# Replacements in a minibinder against a polyketide cyclase

The target was a polyketide cyclase from an Anaerolineaceae bacterium.

Target sequence: MGELQMIKFDYQFTTSASPQEVFDLFTNPTKGPEWRESAVSAEWTSDPPHGVGSTIKSLDKILGREIANTQEVTAWDPPTKNGFKGASGPMSFELTATFEAHDNGTKATITVQAESGGLFKIAENLFAKQMEKQVVADMAGLKRVLES

Starting binder: SELSAEELAYQREQLALGLIDALIEELLEDLGLDVEITDEDELVERMKNADSDKYNEVKQAVAEQLGLDEDEAEEWIRKNAVKVYNQVREQRRR

This is the structural model for those sequences.
């Protein structure tokens, strides 16, 4: 059995949108395709009210291929914090987002932890790099929509 | 809650194609979008010449993903690379 590797990265950005505005757009799966280039569709598969334990089904482009995924909410503290875990191709991940009031808007911090398991470590670097590029692109898209 | 065996097999194949996408994306940054390649051997040679370490890493990842040995993975990449190359080119030209 190969060694398990944890990939971890952070990303920060600021926006003039309020923390509540950022939280509402970020956490609405049906809005995902408006700002995430990789998102084909997403919907809640659990009943409201949404919070920790709520589930989502999504169809995402991963390395150019449409892959069905499921996610589960791990943190829900509006308007300041959301988290969820799921899969991104062969990678499993957990993402945590915080939205802090900053100047007249919000400073957002996205933290991602991911792993692929031992047998897949040869390609882990390629998938991790792709995942990081996608998260950065998604956040740029989020900022664009919030400020338009 | 969990994907079926058939769905997992399909996803493994799709992800293996996506590994070829990663090789192709880098190759297209060097060549630009106006170079059509239809010859399987030529495309594989260009991918190897562009980054032989990454090619070998992808070959081993394809082997792991699909349960193939190294020679079988090489053949699988050769058979699929031209289609992926032209799909990625067309997608980026839009």
């Amino acid at each position: 059995m190969g060694e398990l590797q944890m990939i971890k990265f952070d990303y920060q950005f600021t926006t003039s949108a309020s923390p509540q505005e950022v939280f509402d757009l970020f956490t609405n799966p049906t809005k995902g395709p408006e700002w995430r280039e990789s998102a084909v569709s997403a919907e809640w598969t659990s009943d409201p009210p949404h919070g920790v334990g709520s589930t989502i089904k999504s169809l995402d482009k991963i390395l150019g291929r449409e892959i069905a995924n499921t996610q589960e909410v791990t943190a829900w503290d509006p308007p300041t914090k959301n988290g969820f875990k799921g899969a991104s191709g062969p990678m499993s991940f957990e993402l945590t987002a915080t939205f802090e009031a900053h100047d007249n808007g919000t400073k957002a911090t996205i933290t991602v932890q991911a792993e692929s398991g031992g047998l897949f470590k040869i390609a882990e670097n390629l998938f991790a790099k792709q995942m990081e590029k996608q998260v950065v692109a998604d956040m740029a898209g989020l900022k664009r929509v919030l400020e338009s | 809650s969990e994907l079926s065996a058939e769905e997992l097999a399909y996803q493994r194949e799709q992800l293996a194609l996506g590994l070829i996408d990663a090789l192709i994306e880098e190759l297209l940054e060097d060549l630009g979008l106006d170079v059509e390649i239809t010859d399987e051997d030529e495309l594989v040679e260009r991918m190897k010449n562009a980054d032989s370490d990454k090619y070998n890493e992808v070959k081993q990842a394809v082997a792991e993903q699909l349960g193939l040995d190294e020679d079988e993975a090489e053949e699988w990449i050769r058979k699929n690379a031209v289609k992926v190359y032209n799909q990625v080119r067309e997608q980026r030209r839009r």

All structures and binding effects described here were computed, not measured.

## L15K, G18D and L19N

The first mutant put polar side chains into helix 1 of the starting design, which had no reliable placement on the target. It seemed, by prediction, to bind less strongly than that incumbent. Its own placement was also uncertain, so contacts offered no explanation.

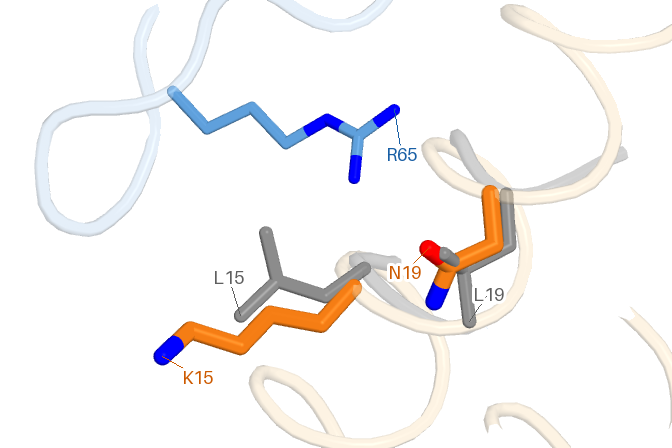
L15K and L19N near target R65, with the old binder laid onto the new pose (old side chains gray, new ones orange, target residues blue). The close-ups each come from a single predicted structure, whose polar contacts are dashed; only those that persist from model to model count as bonds in the text.

## Q14F, L15Y and L19R

These helix 1 positions likewise had no trustworthy contacts. With aromatic rings at 14 and 15 and arginine at 19, the computed verdict for binding was impairment. Again, no dependable complex emerged to show why.

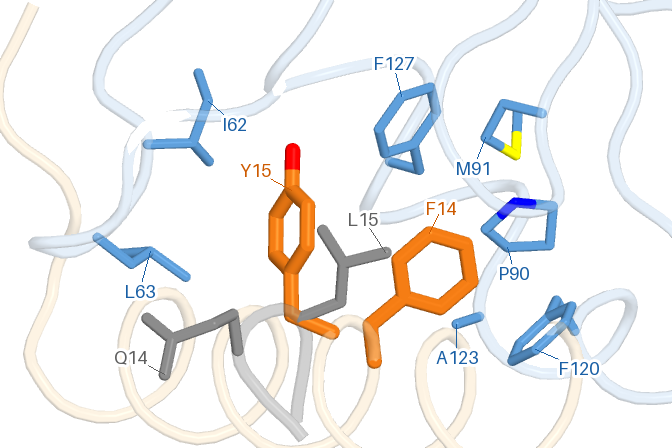
L15Y and Q14F with target residues including I62, P90 and F127.

## Q65L

Binder Q65, on helix 3, had no assignable partners. With leucine there, the modelled complex seemed far more tightly bound, and this mutant became the incumbent. The binder now had a defined position, with L65 against target P90 and F127. Leucine probably suited that nonpolar patch better than an amide, which is costly to bury without hydrogen bonds.

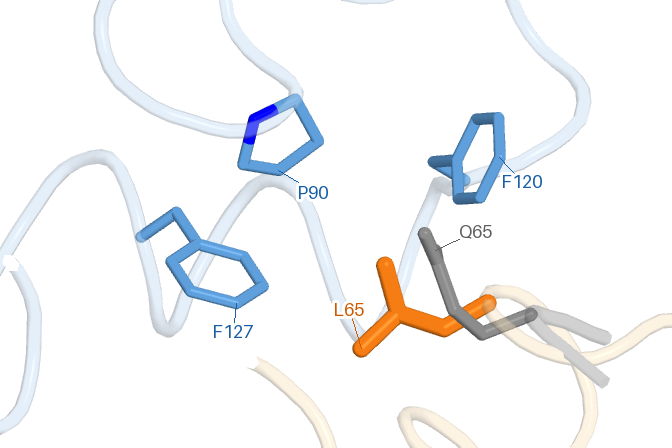
Q65L with target P90, F120 and F127.

## R12K, L17Q and A61G

On helix 1, R12 had no consistent partner and L17 lay against target R65; on helix 3, A61 met target A123. The replacements appeared detrimental to predicted binding. Binder Q17 and Q14 made backbone hydrogen bonds to target R65, while G61 only grazed target I122 and A123. Lost packing, or glycine's poor helix propensity, may have outweighed those bonds.

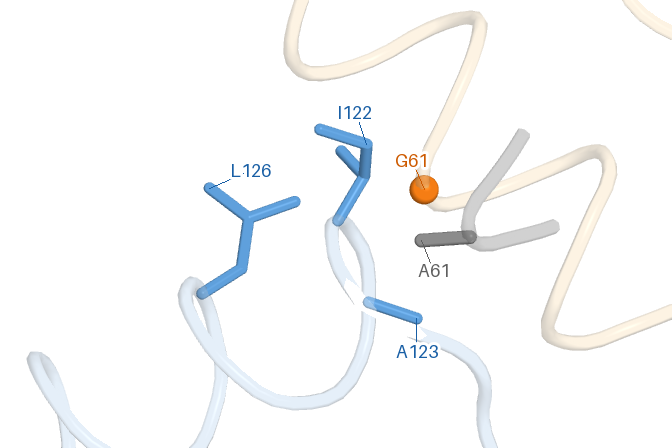
A61G with target I122, A123 and L126.

## Q14N, L15V and Q60E

On helix 1, Q14 touched target R65, and L15 nestled among target I62, I67, G89 and F127; Q60 on helix 3 met target I122. Carrying these replacements, the binder was expected to attach less firmly.

It shifted: N14 met target I67, V15 reached only target P90 and F127, and E60 stayed on target I122. Despite new salt bridges elsewhere, binder L17 and L19 lost their packing. Valine may have been too short to keep the helix seated, though it was not tested alone.

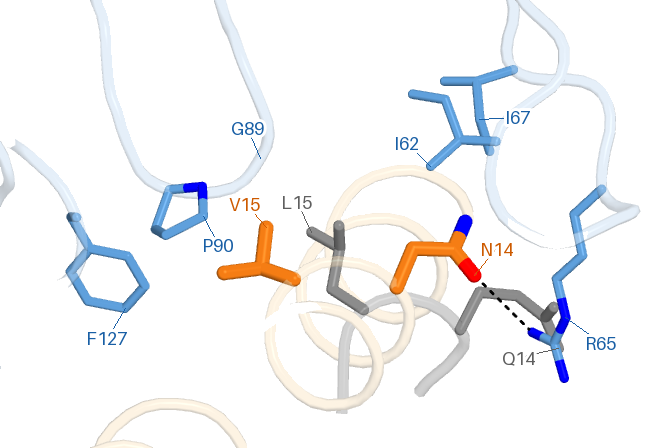
L15V and Q14N with target residues including I62, R65, I67 and F127.

## Q11N, Q14E and E57Q

On helix 1, Q11 touched target I67 and hydrogen-bonded to the target A68 backbone, while Q14 met target R65. E57 on helix 3 rested on target L126. After the replacements, the modelled binder likely bound tighter, and it became the incumbent.

N11 kept the glutamine's contacts, E14 added a salt bridge to target R65, and Q57 brushed target I122 and L126. Binder E7 paired with target K57 and binder L3 gained packing, although binder D21 lost its bridge to R65. Better charge pairing plausibly contributed.

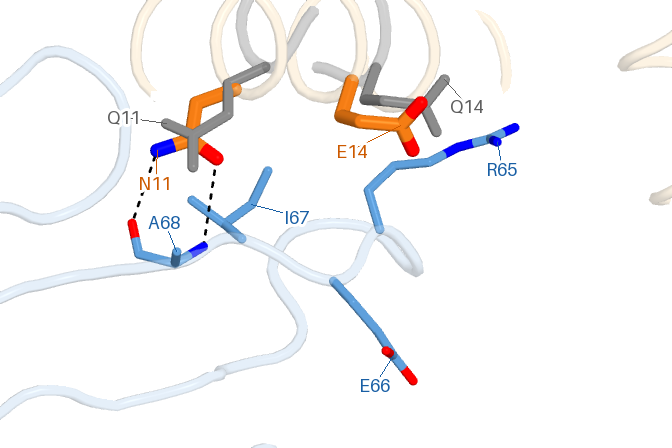
Q11N and Q14E with target R65, E66, I67 and A68.

## S1A, E14L and Q57I

The binder's terminal S1 skimmed target T45, T55 and T70, E14 bridged to target R65, and Q57 brushed target I122 and L126. This mutant seemed, by prediction, to bind less strongly than the incumbent. A1 and I57 stayed marginal, while L14 leaned on target I67, perhaps a poor exchange for the contact with R65.

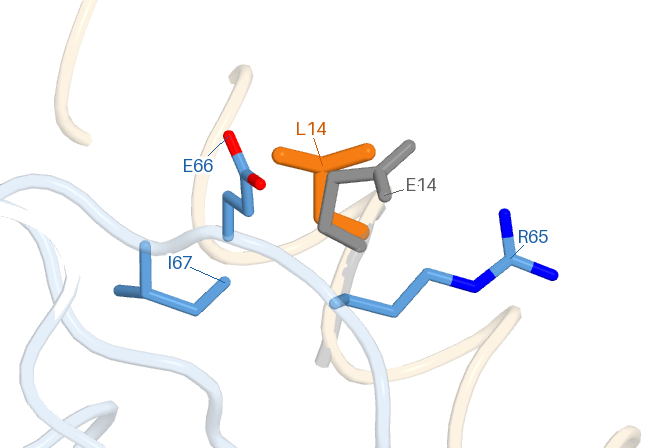
E14L with target R65, E66 and I67.

## N11W, L17E and A61M

Binder N11 engaged target I67 and A68, L17 met target R65, and A61 fitted against target I122 and A123. With these replacements, the computed verdict was severe impairment. No credible placement remained; tryptophan and methionine may have crowded sites suited to smaller residues.

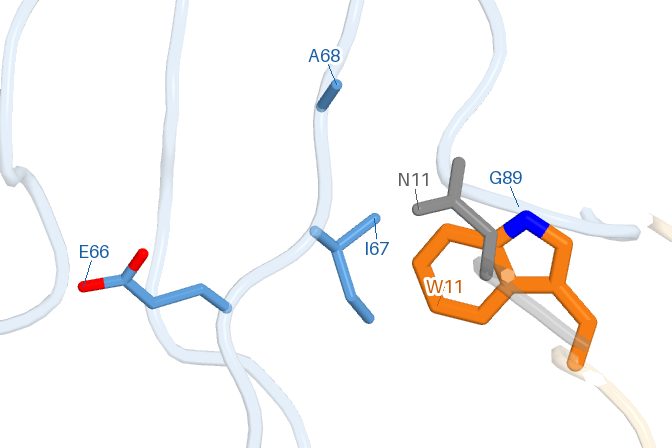
N11W with target E66, I67, A68 and G89.

## Y10R, L31T and E64L

On helix 1, Y10 grazed target E66 and L31 had no lasting target contact. On helix 3, E64 lay against target F120, K121 and I122, hydrogen-bonding to the target backbone from K121 to A123. With the replacements, the modelled complex seemed more tightly bound, and all three were carried forward.

R10 hydrogen-bonded to the target E66 backbone, T31 stayed uninvolved, and L64 packed against target G118, L119 and I122. Binder L3 and N11 gained packing, while L15 and A61 lost some. The new hydrogen bond and nonpolar contact could both have helped.

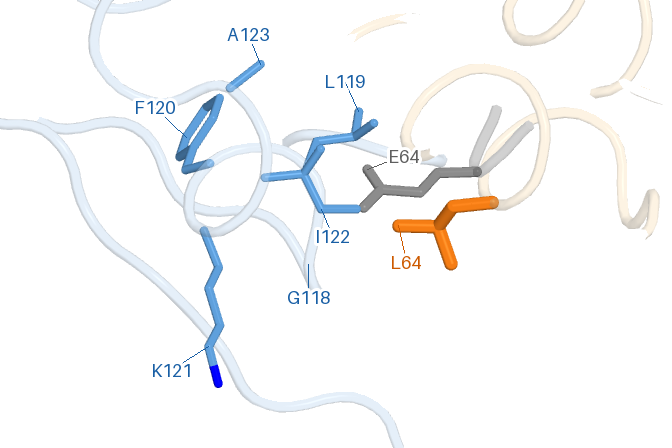
E64L with target G118 through A123.

## K79E

Binder K79, on helix 4, had no persistent target contact. Reversing its charge appeared highly detrimental to predicted binding. E79 found no target partner either. Although binder L15 and Q57 gained packing, L3 and N11 lost contacts with target S88, and R12 left target P90. The effect was presumably indirect, perhaps through the binder's fold or overall charge.

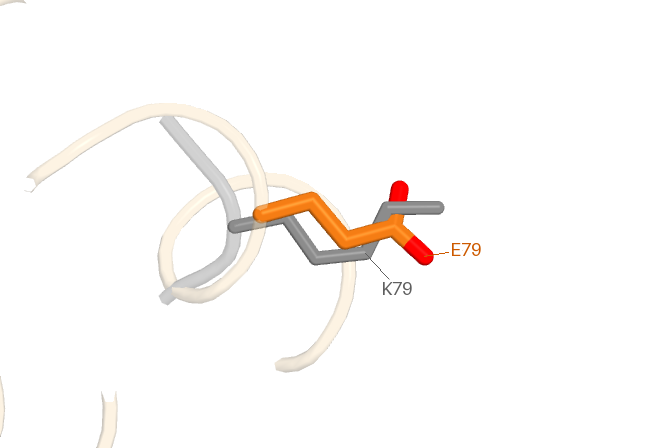
K79E, with no target residue close enough to draw.

## Q60K

Binder Q60, on helix 3, rested against target I122. Carrying lysine there, the binder was expected to attach about as firmly, so the incumbent stayed. K60 kept that contact, suggesting that either side chain's hydrocarbon stem sufficed.

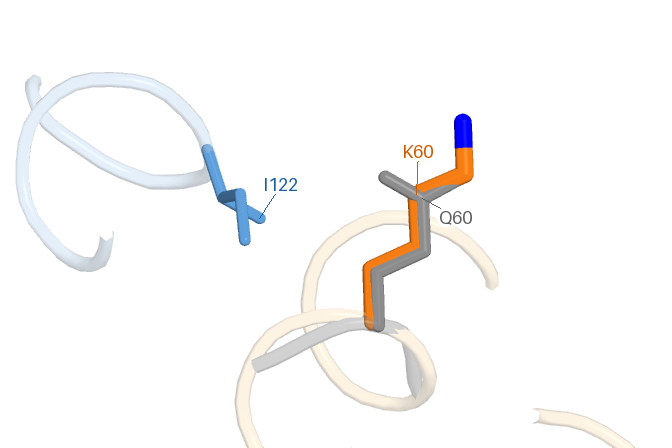
Q60K with target I122.

## E26L, S52E and Q91A

These binder positions, on helices 1, 3 and 4 respectively, had no regular target partners. After the replacements, the modelled binder likely bound much more loosely. The new residues stayed out of contact, yet binder L3, N11 and R12 again lost their hold on target S88 and P90. Direct contacts did not explain why.

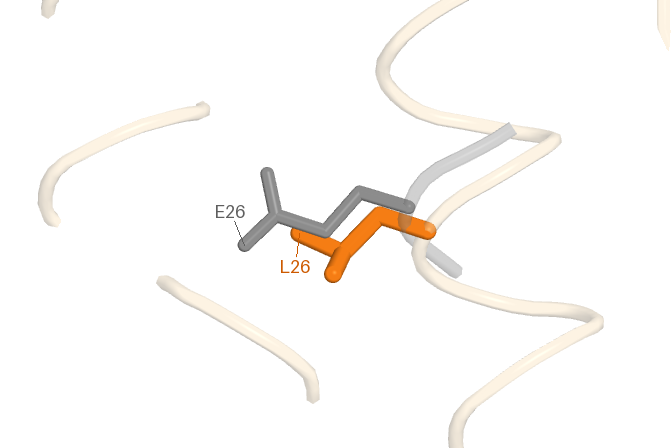
E26L, with no target residue near enough to show.

## W76F

Binder W76, on helix 4, made no sustained contact with the target. The phenylalanine mutant seemed, by prediction, to bind far less strongly than the incumbent. It could no longer be placed reliably. The larger ring may have supported the binder's own fold.

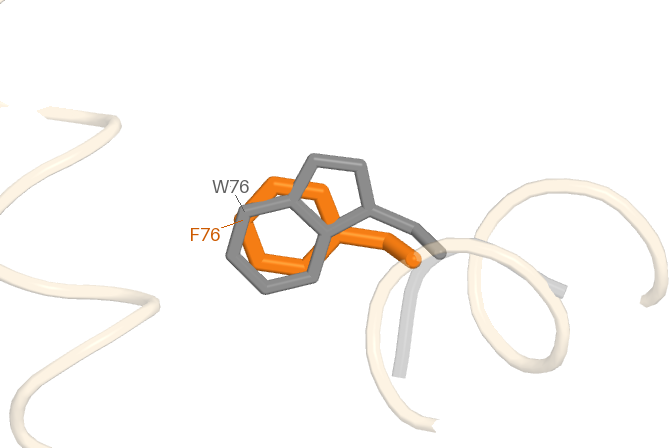
W76F laid onto the earlier design's pose, with no target residue nearby.

## E26L, L28I and L33I

Binder E26 and L28 on helix 1, and L33 in the following loop, lacked stable target contacts. With these replacements, the computed verdict was a large impairment. The new residues gained no partners, and the binder shifted, losing contacts with target S88 and P90. Altered internal packing was one possible cause.

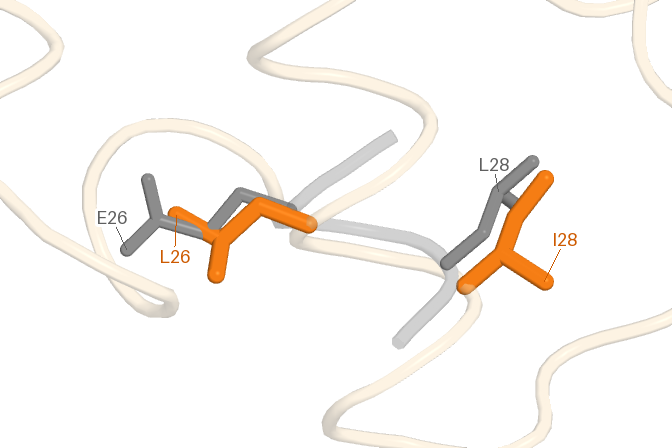
E26L and L28I, with no target residue within drawing range.

## L3Y, D21A and L65F

In the binder's opening loop, L3 lay on target A68, N69, T70 and S88. Binder D21 was again bridged to target R65, and L65 touched target P90 and L119. With the replacements, the modelled complex seemed far more loosely bound. Its geometry became uncertain, possibly because of the bulky rings, the missing carboxylate or both.

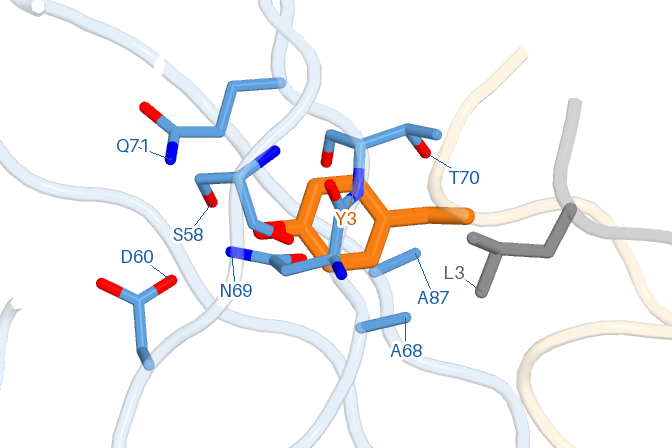
L3Y laid onto the earlier design's pose, with target residues including A68, N69 and T70.

## L8Q, E14A and A22M

Along helix 1, L8 grazed target S88 and G89, E14 paired with target R65, and A22 just reached target L126. Together the replacements appeared roughly inconsequential for predicted binding and were not kept. A14 lost the salt bridge, while Q8 settled on target G89 and M22 on target L126. Either those gains compensated, or the bridge contributed little.

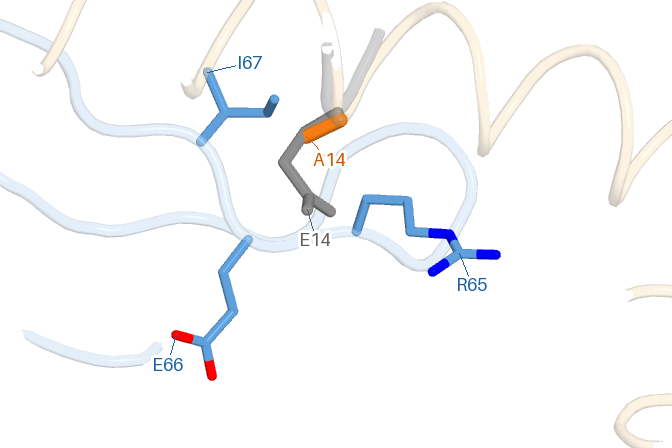
E14A with target R65, E66 and I67.

## L8E, N11L and G18Y

On helix 1, L8 skimmed target S88 and G89, N11 hydrogen-bonded to the target backbone at A68 and S88, and G18 lightly touched target L63 and R65. Carrying these replacements, the binder was expected to attach far less firmly. No reliable arrangement emerged. Leucine could not supply asparagine's side-chain hydrogen bonds, and tyrosine may not have fitted in glycine's place.

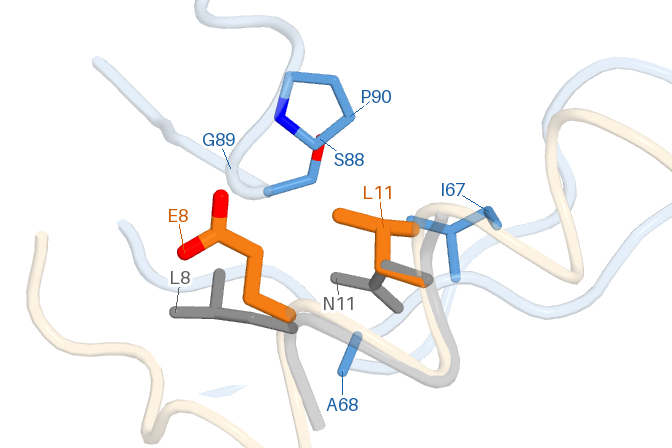
N11L and L8E laid onto the earlier design's pose, with target I67, A68, S88, G89 and P90.

## What the predictions favored

The best design carried Y10R, Q11N, Q14E, L31T, E57Q, E64L and Q65L, and was predicted to bind far better than the start.

Final binder: SELSAEELARNREELALGLIDALIEELLEDTGLDVEITDEDELVERMKNADSDKYNQVKQAVALLLGLDEDEAEEWIRKNAVKVYNQVREQRRR

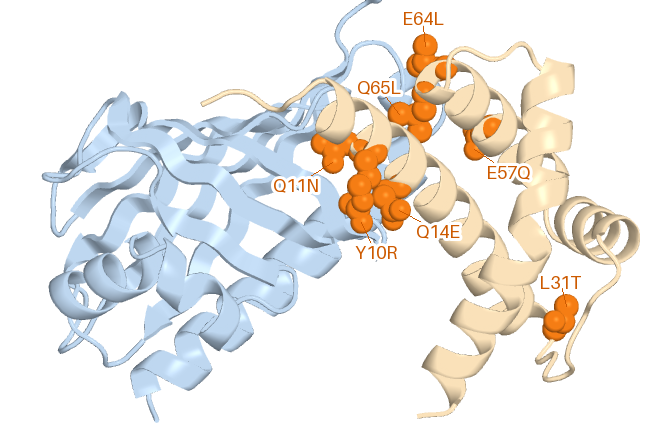
The final complex, with the target pale blue, the binder pale orange and side chains changed from the start as orange spheres.

The predictions favored leucines against the target's nonpolar surface: L65 on target P90 and L119, L64 on target G118, L119 and I122, L15 among target I62, I67, P90 and M91, and L19 on target L63 and F127. Only the benefit of L65 was isolated. Binder L3 added packing around target A68 to T70.

Along the target's strands, they favored polar partners: R10 and N11 for backbone hydrogen bonds, E7 for target K57, and E14 and D21 for target R65, which binder L17 also touched. E14 could be given up alongside new packing elsewhere, and binder position 60 accepted glutamine or lysine.

They disfavored combinations that put bulkier residues at binder positions 3, 11, 18, 61 or 65, or smaller ones at 15 or 61. Lack of target contact did not make a position safe to change: W76F, K79E and both mutants containing E26L sharply weakened predicted binding.